# Replacements in a nanobody directed at a phage protein

The target was a phage protein, or possibly one domain of it: MIKLEIFNKKEKKKELYEREDTSVIELEEYWKLQEKIREYINTSDDPKKTTILEMQLKFIVKLFDDENITIDFLKKNIPSKKLNDTLVSVFREISPEEYEDEDSGDEEAK

The starting nanobody, numbered sequentially along its chain, was: QVQLVESGGGLVQPGGSLRLSCAASGFTISSYFMTWVRQAPGKGPEWIATITDGGKTFYADSTKGRFTISRDNAKNTLYLQMTSLKPEDTALYYCARHRGPSLFYDDYDYRGPGTQVTVSS

Predicted starting complex, target first:
């Protein structure tokens, strides 16, 4: 279950949007997003944070496929201090291995 | 297992120079975005510089022109060359590995314990 938590400023309450876990199709789209961002950063003279954010939000809008979830809605209703956590919570469920701490496998630390 | 170990910190006079090293093991540094971050006492972390897997470099305005990020792929080591050091550069400096190519500042899956830099007369 992939979850998106936002604070709806108009209704003054937290809202939770959910979808079923991703299939291989959505995982492939996530990999394409990551490659598009990597290419943008490596090829642009002055890559913009806002351009990267737009790519990420567009992916999330498509992922949830909900008429209430638009880029404008997300920009207005994700608190700025929670932006990174909100993005990571979605992306971690798509590719959870990338966000798990493998460092606990230290052979000396049991 | 991923490990990052910083070294090269110390006490230096204003206007001085230092080179910080970040020795990486358990992964190939040239396959990842790598970042230097600093944290002064009582302050939040401050992004300093990033080097991409393609070797492209980006710098924070506060240190642009004075600090240079680089890497030596044969030694699997990241560097931060610091010049024209100021008292406000006093902080714990640590390196971090990016999980992916997303936002520059907050997508790290591993960091080292850091090396202390103190700029004082």
């Amino acid at each position: 279950m992939i979850k998106l938590e936002i604070f709806n400023k108009k209704e003054k309450k937290k809202e939770l949007y959910e979808r079923e876990d991703t299939s291989v199709i959505e995982l492939e789209e996530y990999w394409k997003l990551q490659e598009k961002i990597r290419e943008y950063i490596n090829t642009s003279d002055d890559p913009k944070k806002t351009t990267i954010l737009e790519m990420q939000l567009k992916f999330i809008v498509k992922l949830f496929d909900d008429e209430n979830i638009t880029i404008d809605f997300l920009k207005k209703n994700i608190p700025s201090k929670k932006l990174n956590d909100t993005l990571v919570s979605v992306f971690r469920e798509i590719s959870p291995e990338e966000y798990e701490d493998e460092d606990s496998g230290d052979e000396e630390a049991k | 297992q991923v490990q990052l170990v910083e070294s090269g910190g110390g006490l230096v006079q204003p206007g001085g120079s230092l080179r910080l090293s970040c020795a990486a093991s358990g992964f190939t540094i040239s396959s990842y975005f790598m970042t230097w971050v600093r944290q002064a006492p009582g302050k939040g972390p401050e992004w300093i510089a990033t080097i991409t897997d393609g070797g492209k470099t980006f710098y924070a305005d506060s240190t642009k022109g004075r600090f240079t990020i680089s890497r030596d792929n044969a030694k699997n080591t990241l560097y931060l060359q610091m010049t024209s050091l100021k008292p406000e550069d006093t902080a714990l400096y640590y390196c971090a590995r990016h999980r992916g190519p997303s936002l520059f500042y907050d997508d790290y899956d591993y960091r080292g314990p850091g090396t202390q830099v103190t700029v004082s007369s």

Every structure and outcome below was computed, and none was confirmed by experiment.

1. The first mutant combined G to L at position 100 with F to N at position 104, and was predicted to boost binding over the starting design. Both positions lay in CDR3. Leucine rested against target Q34, which glycine had only grazed, while position 104 traded a faint contact with target P47 for one with K49. The binder also shifted, bringing its L103 against target K49 and I52. Added nonpolar contact may have helped, although neither replacement was isolated. This mutant became the template.

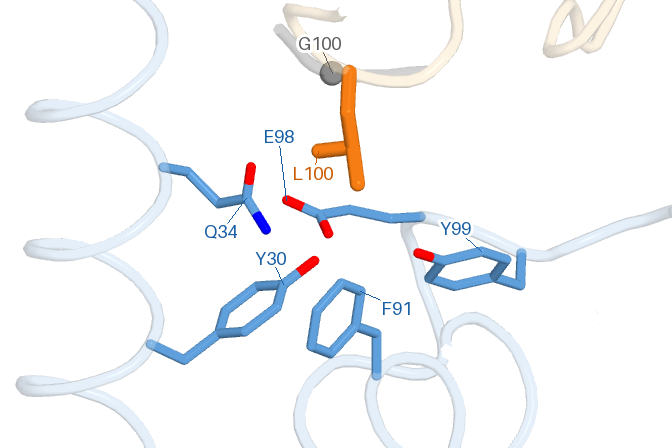
G to L at position 100, with the old residue gray, the new orange, and target residues including Q34, F91 and Y99 blue. Throughout, dashed lines are the polar contacts of just the one model drawn; the text goes by what most predictions agree on, which may be fewer bonds.

2. R to P at position 99, L to G at 100, L to D at 103 and N to W at 104 were predicted to make a far poorer binder than the template. The mutant could not be placed reliably. In the template, R99 had paired with target E102, and both leucines had lain against the target, so several losses could have contributed.

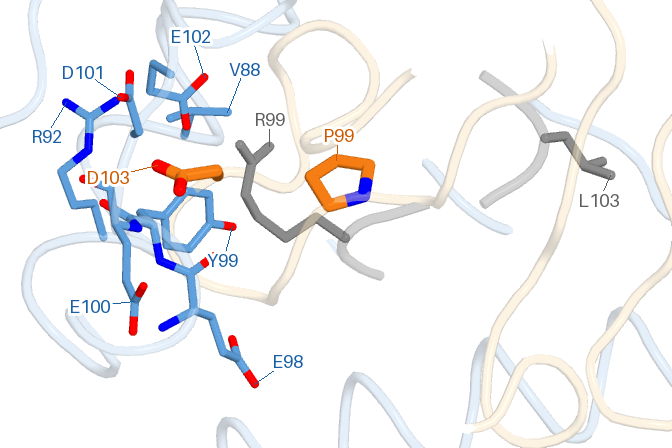
L to D at position 103 and R to P at 99, overlaid on the template pose near target R92, Y99 and E102.

3. For D to N at position 53 with L to D at 103, the computed outcome was strongly negative, and no dependable complex emerged. In CDR2, asparagine lacked the charge with which D53 had bridged to target R38. Aspartate introduced a charge where L103 had nestled among target I41, P47, K49 and I52. Either change might have been responsible.

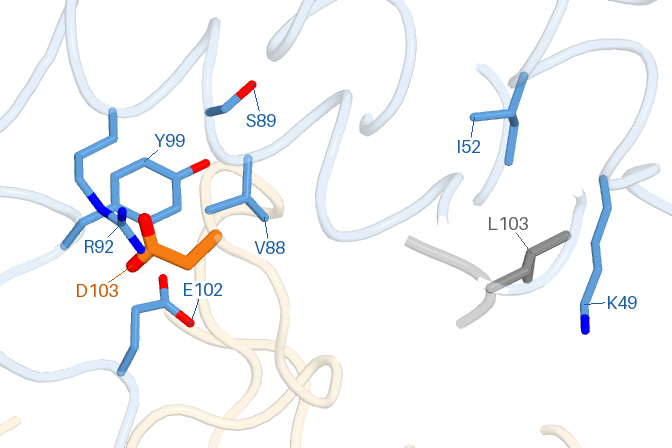
L to D at position 103, overlaid on the template pose with target K49, I52 and V88.

4. In the modelled complex, a mutant with G to R at position 54, R to P at 99, L to F at 100 and L to D at 103 bound far less favorably than the template. Its placement was uncertain. It again gave up the charge of binder R99 and the nonpolar side chain of L103, but the effects could not be separated.

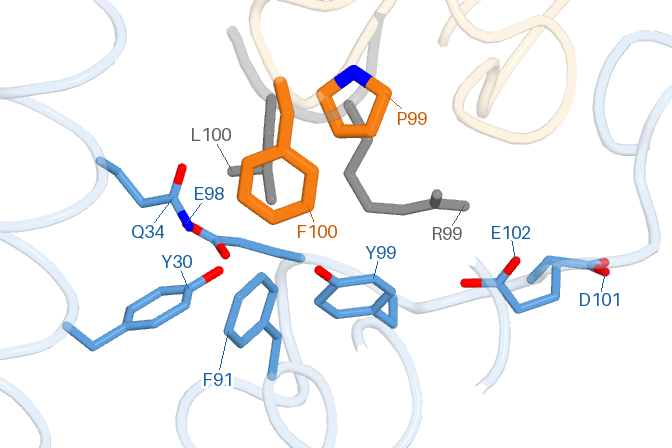
L to F at position 100 and R to P at 99, overlaid on the template pose near target Q34, E98 and Y99.

5. The predicted outcome for T to S at position 52, R to G at 99, L to N at 100 and Y to D at 110 was a large loss. Binder T52 had hydrogen-bonded to target N42, while R99 and L100 had engaged target E102 and Q34, respectively. Without a trustworthy new structure, the cause remained open.

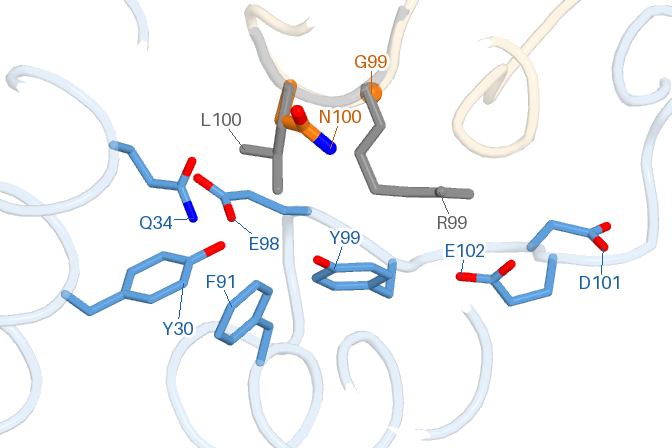
L to N at position 100 and R to G at 99, overlaid on the template pose near target Q34, Y99 and E102.

6. K to Y at position 56 was estimated to diminish binding greatly, and left the binder without a reliable placement. This CDR2 lysine had lain against target N42 and donated hydrogen bonds to the backbone of target I41 and S44. A rigid ring with a single hydroxyl probably could not substitute for its flexible, amine-tipped chain.

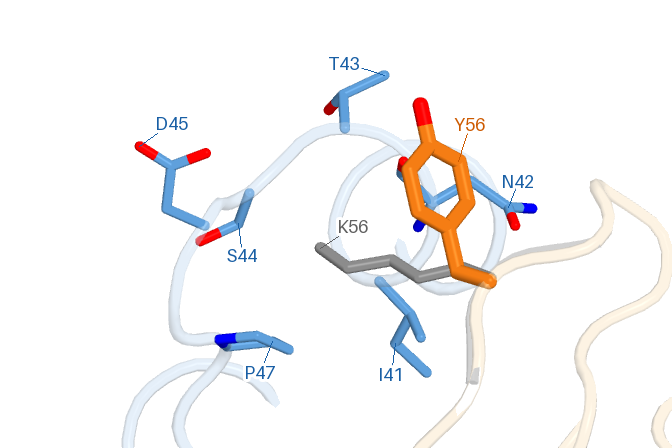
K to Y at position 56, overlaid on the template pose beside target I41, N42 and S44.

7. D to R at position 109 boosted predicted binding. The CDR3 aspartate had only brushed the likewise acidic target D101, whereas arginine formed salt bridges with target D85 and D106. The binder repositioned, moving its R99 from target E98 and Y99 to D85 and V88. A positive charge plausibly suited this acidic region, and the mutant became the template.

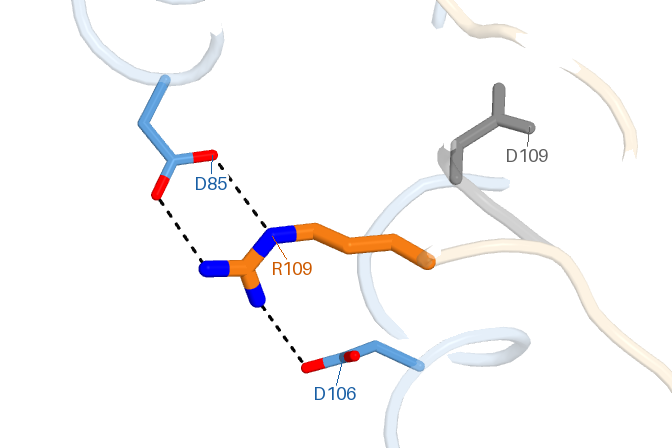
D to R at position 109 with target D85 and D106, the old binder overlaid on the new pose.

8. H to L at position 98 with D to Y at 107 was predicted to give a poorer binder than the template. Neither new CDR3 side chain held a steady contact, and of the old pair only D107 had grazed target N84. The binder moved and its R99 lost target D85 and V88, suggesting an indirect effect.

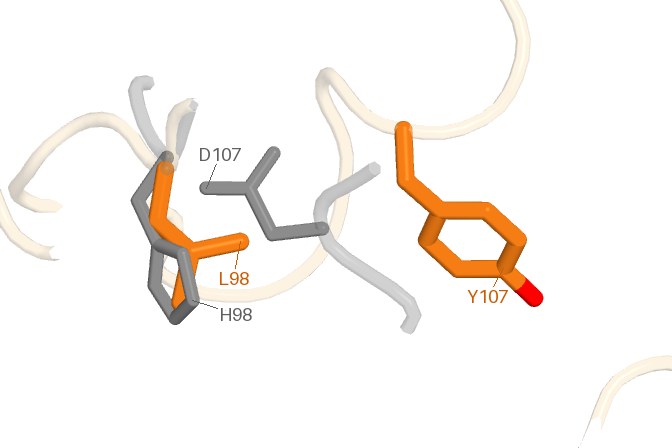
D to Y at position 107 and H to L at 98, the old binder overlaid on the new pose.

9. For H to L at position 98 alone, the computed outcome was essentially flat. Neither residue consistently reached the target. Elsewhere, binder L103 gained contact with target K48, and binder R109 lost its bridge to target D85. The template was retained.

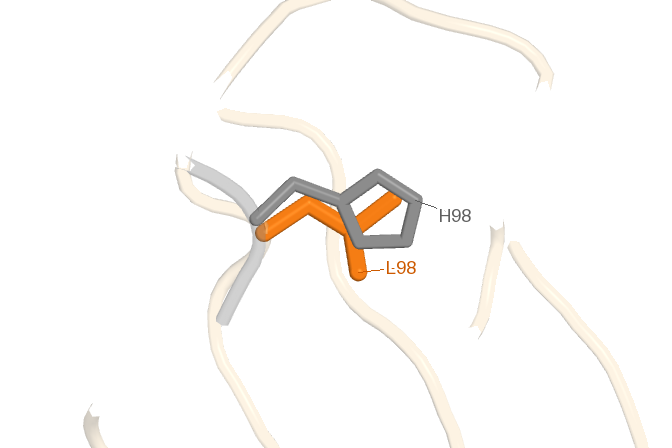
H to L at position 98, with no target residue near enough to draw.

10. A mutant with D to E at position 53, G to Y at 54, P to E at 101 and D to T at 107 was modelled as binding far less favorably than the template. Both glutamates bridged to target R38, and tyrosine leaned on target N42. However, position 53 lost its hydrogen bond to target N42, position 101 lost target Q34 and I37, and binder R109 exchanged target D85 for E102. Extra charge pairing apparently did not compensate for the original fit.

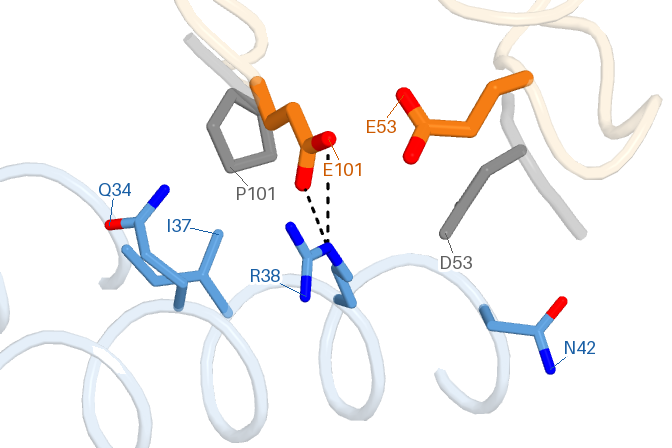
P to E at position 101 and D to E at 53, with target Q34, I37, R38 and N42.

11. The predicted outcome for H to L at position 98, Y to F at 105, D to Y at 107 and Y to F at 108 was a gain. Where aspartate had skimmed target N84, Y107 lay across target N84, D85 and V88, hydrogen-bonding to the backbone of the first two and to the D85 side chain. The other new residues made little or no contact. Because the replacements at 98 and 107 had fared worse as a pair, one or both phenylalanines presumably helped the loop seat the tyrosine. All four entered the template.

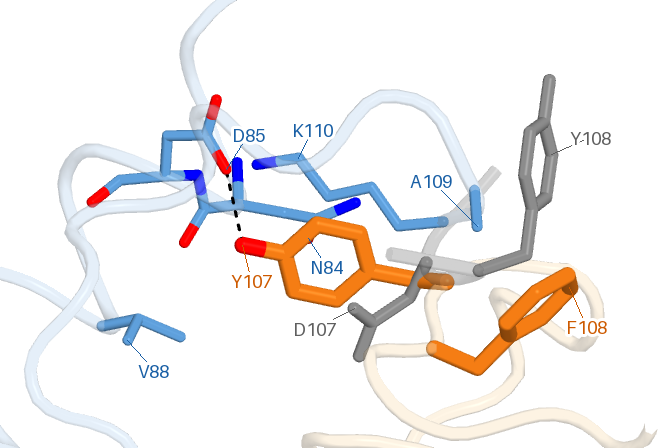
D to Y at position 107 and Y to F at 108, with target N84, D85, V88 and A109.

12. L to F at position 103 with R to K at 109 was estimated to diminish binding sharply. Phenylalanine kept the leucine's target neighbors except K48. Lysine met target D101, whereas arginine had by now only skirted target G105, D106 and E107. The binder shifted, separating its L100 from target V88 and its Y107 from target N84, which may have mattered more than the local changes.

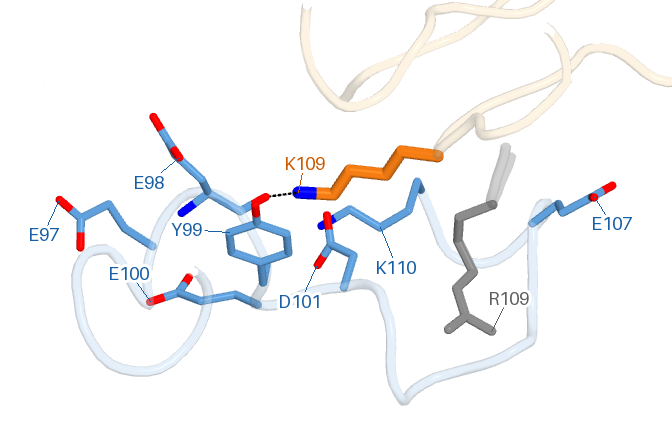
R to K at position 109, with target residues including D101 and E107.

13. N to M at position 104 greatly reduced predicted binding. Asparagine had hydrogen-bonded to target N84 in this template, while methionine found no stable partner. As the binder moved, its L100 lost target V88 and its L103 lost target I41 and K48. The small amide therefore seemed to hold the surrounding loop in place.

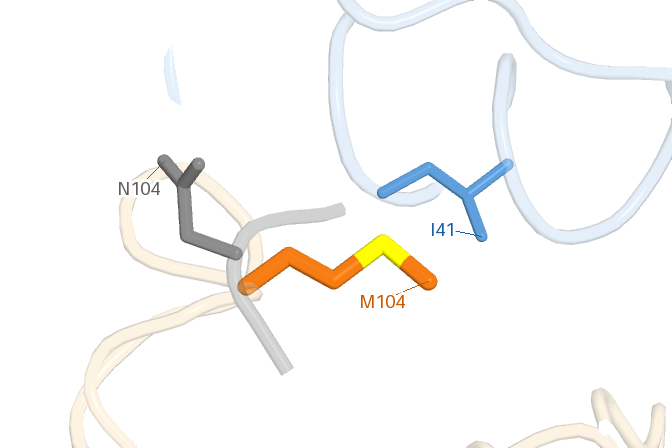
N to M at position 104 with target I41, the old binder overlaid on the new pose.

14. L to D at position 103 with Y to Q at 107 was predicted to leave a far poorer binder. Aspartate held none of the leucine's contacts around target I41 and I52, and glutamine preserved only a glancing contact with target N84. The binder shifted and its L100 left target V88 and F91, consistent with the removal of two anchors.

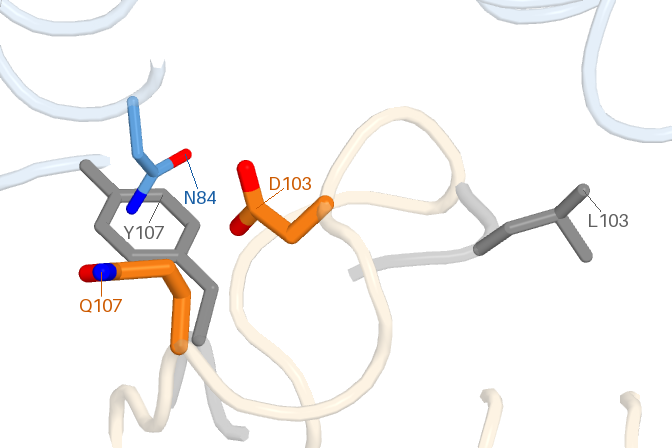
L to D at position 103 and Y to Q at 107 with target N84, the old binder overlaid on the new pose.

15. For D to G at position 53, G to Y at 54, F to W at 58 and R to Q at 109, the computed outcome was strongly negative, with no credible arrangement of the complex. Glycine could not reproduce the aspartate's bonds to target R38 and N42, and tryptophan may have crowded target I41 and P47, where phenylalanine had rested.

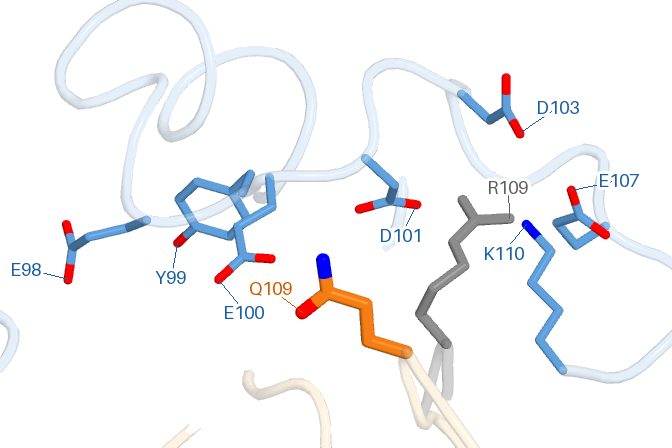
R to Q at position 109, overlaid on the template pose near target D101, D103 and E107.

16. With L to E at position 100, the modelled mutant bound far less favorably than the template. Leucine had covered target V88 and F91, whereas glutamate hydrogen-bonded to target Y99 instead. Binder Y107 also lost its backbone bonds to target N84 and D85. The nonpolar patch appeared ill suited to a carboxylate.

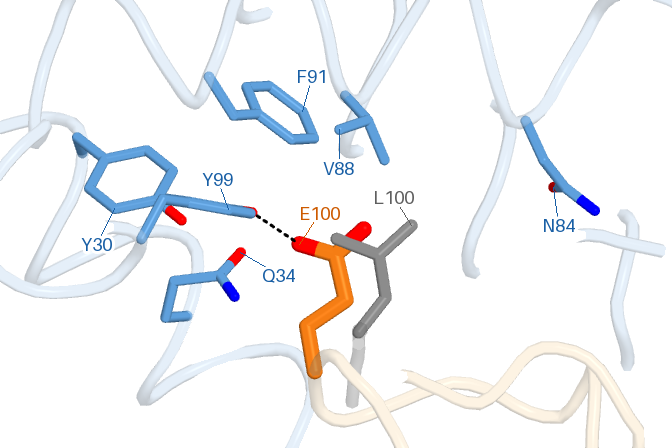
L to E at position 100, with target residues including V88, F91 and Y99.

17. The predicted outcome for F to L at position 33, D to E at 53, K to E at 56 and P to V at 101 was a large loss. The original residues, spread over all three CDRs, had gripped the target between Q34 and S44. The mutant's position was unresolved, although glutamate's inability to donate the lysine's hydrogen bonds offered one possible cause.

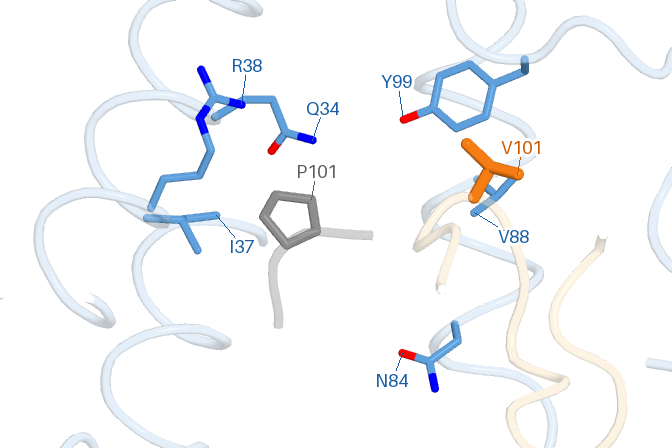
P to V at position 101, overlaid on the template pose near target Q34, I37 and R38.

18. F to P at position 58, R to G at 99, L to F at 100 and R to K at 109 were estimated to diminish binding severely. In a displaced pose, proline lost target I41 and scarcely reached P47, while position 100 left target V88 and F91. Glycine made only faint contacts. Lysine engaged target E97 and E98, apparently too little to offset the lost nonpolar contact.

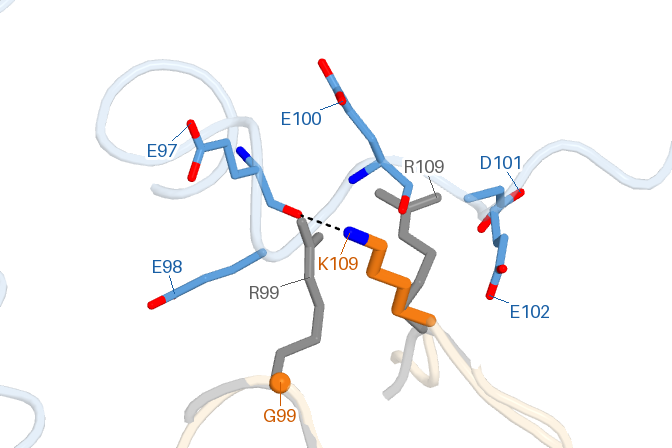
R to K at position 109 and R to G at 99 with target E97 and E98, the old binder overlaid on the new pose.

19. L to D at position 103 alone greatly reduced predicted binding. Leucine had fitted among target I41, P47, K48, K49 and I52, but aspartate made no lasting contact, and the shifted binder also lost the hold of its L100 on target V88 and F91. Despite its lysines, this site seemed to favor a hydrocarbon, which can lie along their aliphatic stems. That preference may also have hurt the earlier mutants carrying this replacement.

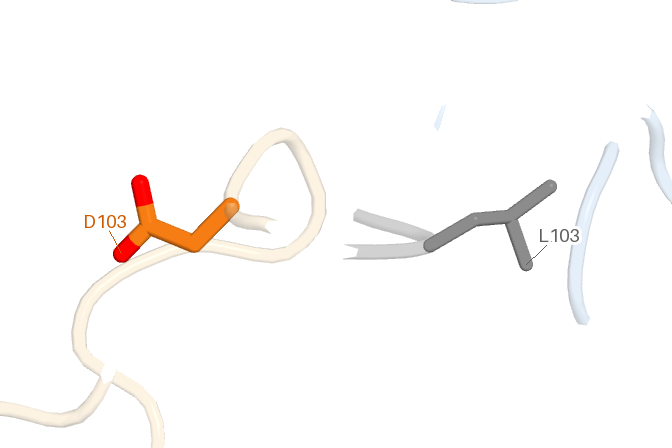
L to D at position 103, the old binder overlaid on the new pose.

The best design was mutant 11, which had a confidently modelled interface and was predicted to bind far better than the start. It carried the new residues L98, L100, N104, F105, Y107, F108 and R109: QVQLVESGGGLVQPGGSLRLSCAASGFTISSYFMTWVRQAPGKGPEWIATITDGGKTFYADSTKGRFTISRDNAKNTLYLQMTSLKPEDTALYYCARLRLPSLNFDYFRYRGPGTQVTVSS

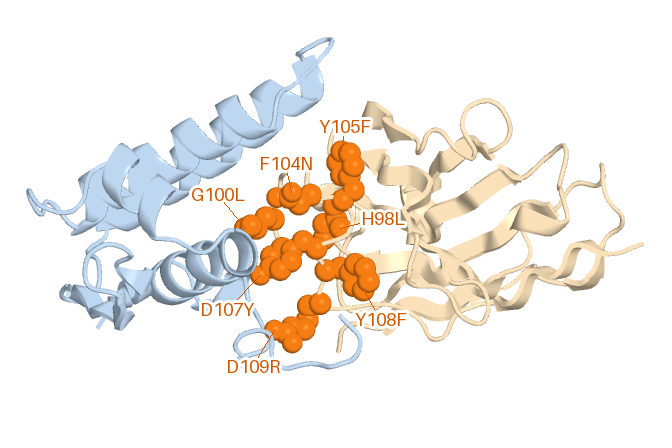
The final complex, with the target pale blue, the binder pale orange, and side chains differing from the start as orange spheres.

Overall, the predictions favored keeping the binder's original grip around target I41. Aromatic F33 and F58 covered that residue, T52 and acidic D53 bonded to target N42, and D53 also paired with target R38. Binder K56 donated hydrogen bonds to the target backbone, and compact P101 sat against target Q34, I37 and R38. Of these, only K56 was tested alone.

In CDR3, the predictions favored leucine at 103 for the patch around target P47 and I52, leucine at 100 for target V88 and F91, and a hydrogen-bonding amide at 104 for target N84. Tyrosine at 107 was favored in the company of phenylalanines at 105 and 108, and arginine was preferred to aspartate at 109, near the target's acidic tail. They disfavored acids at binder positions 100 and 103, tyrosine at 56 and methionine at 104.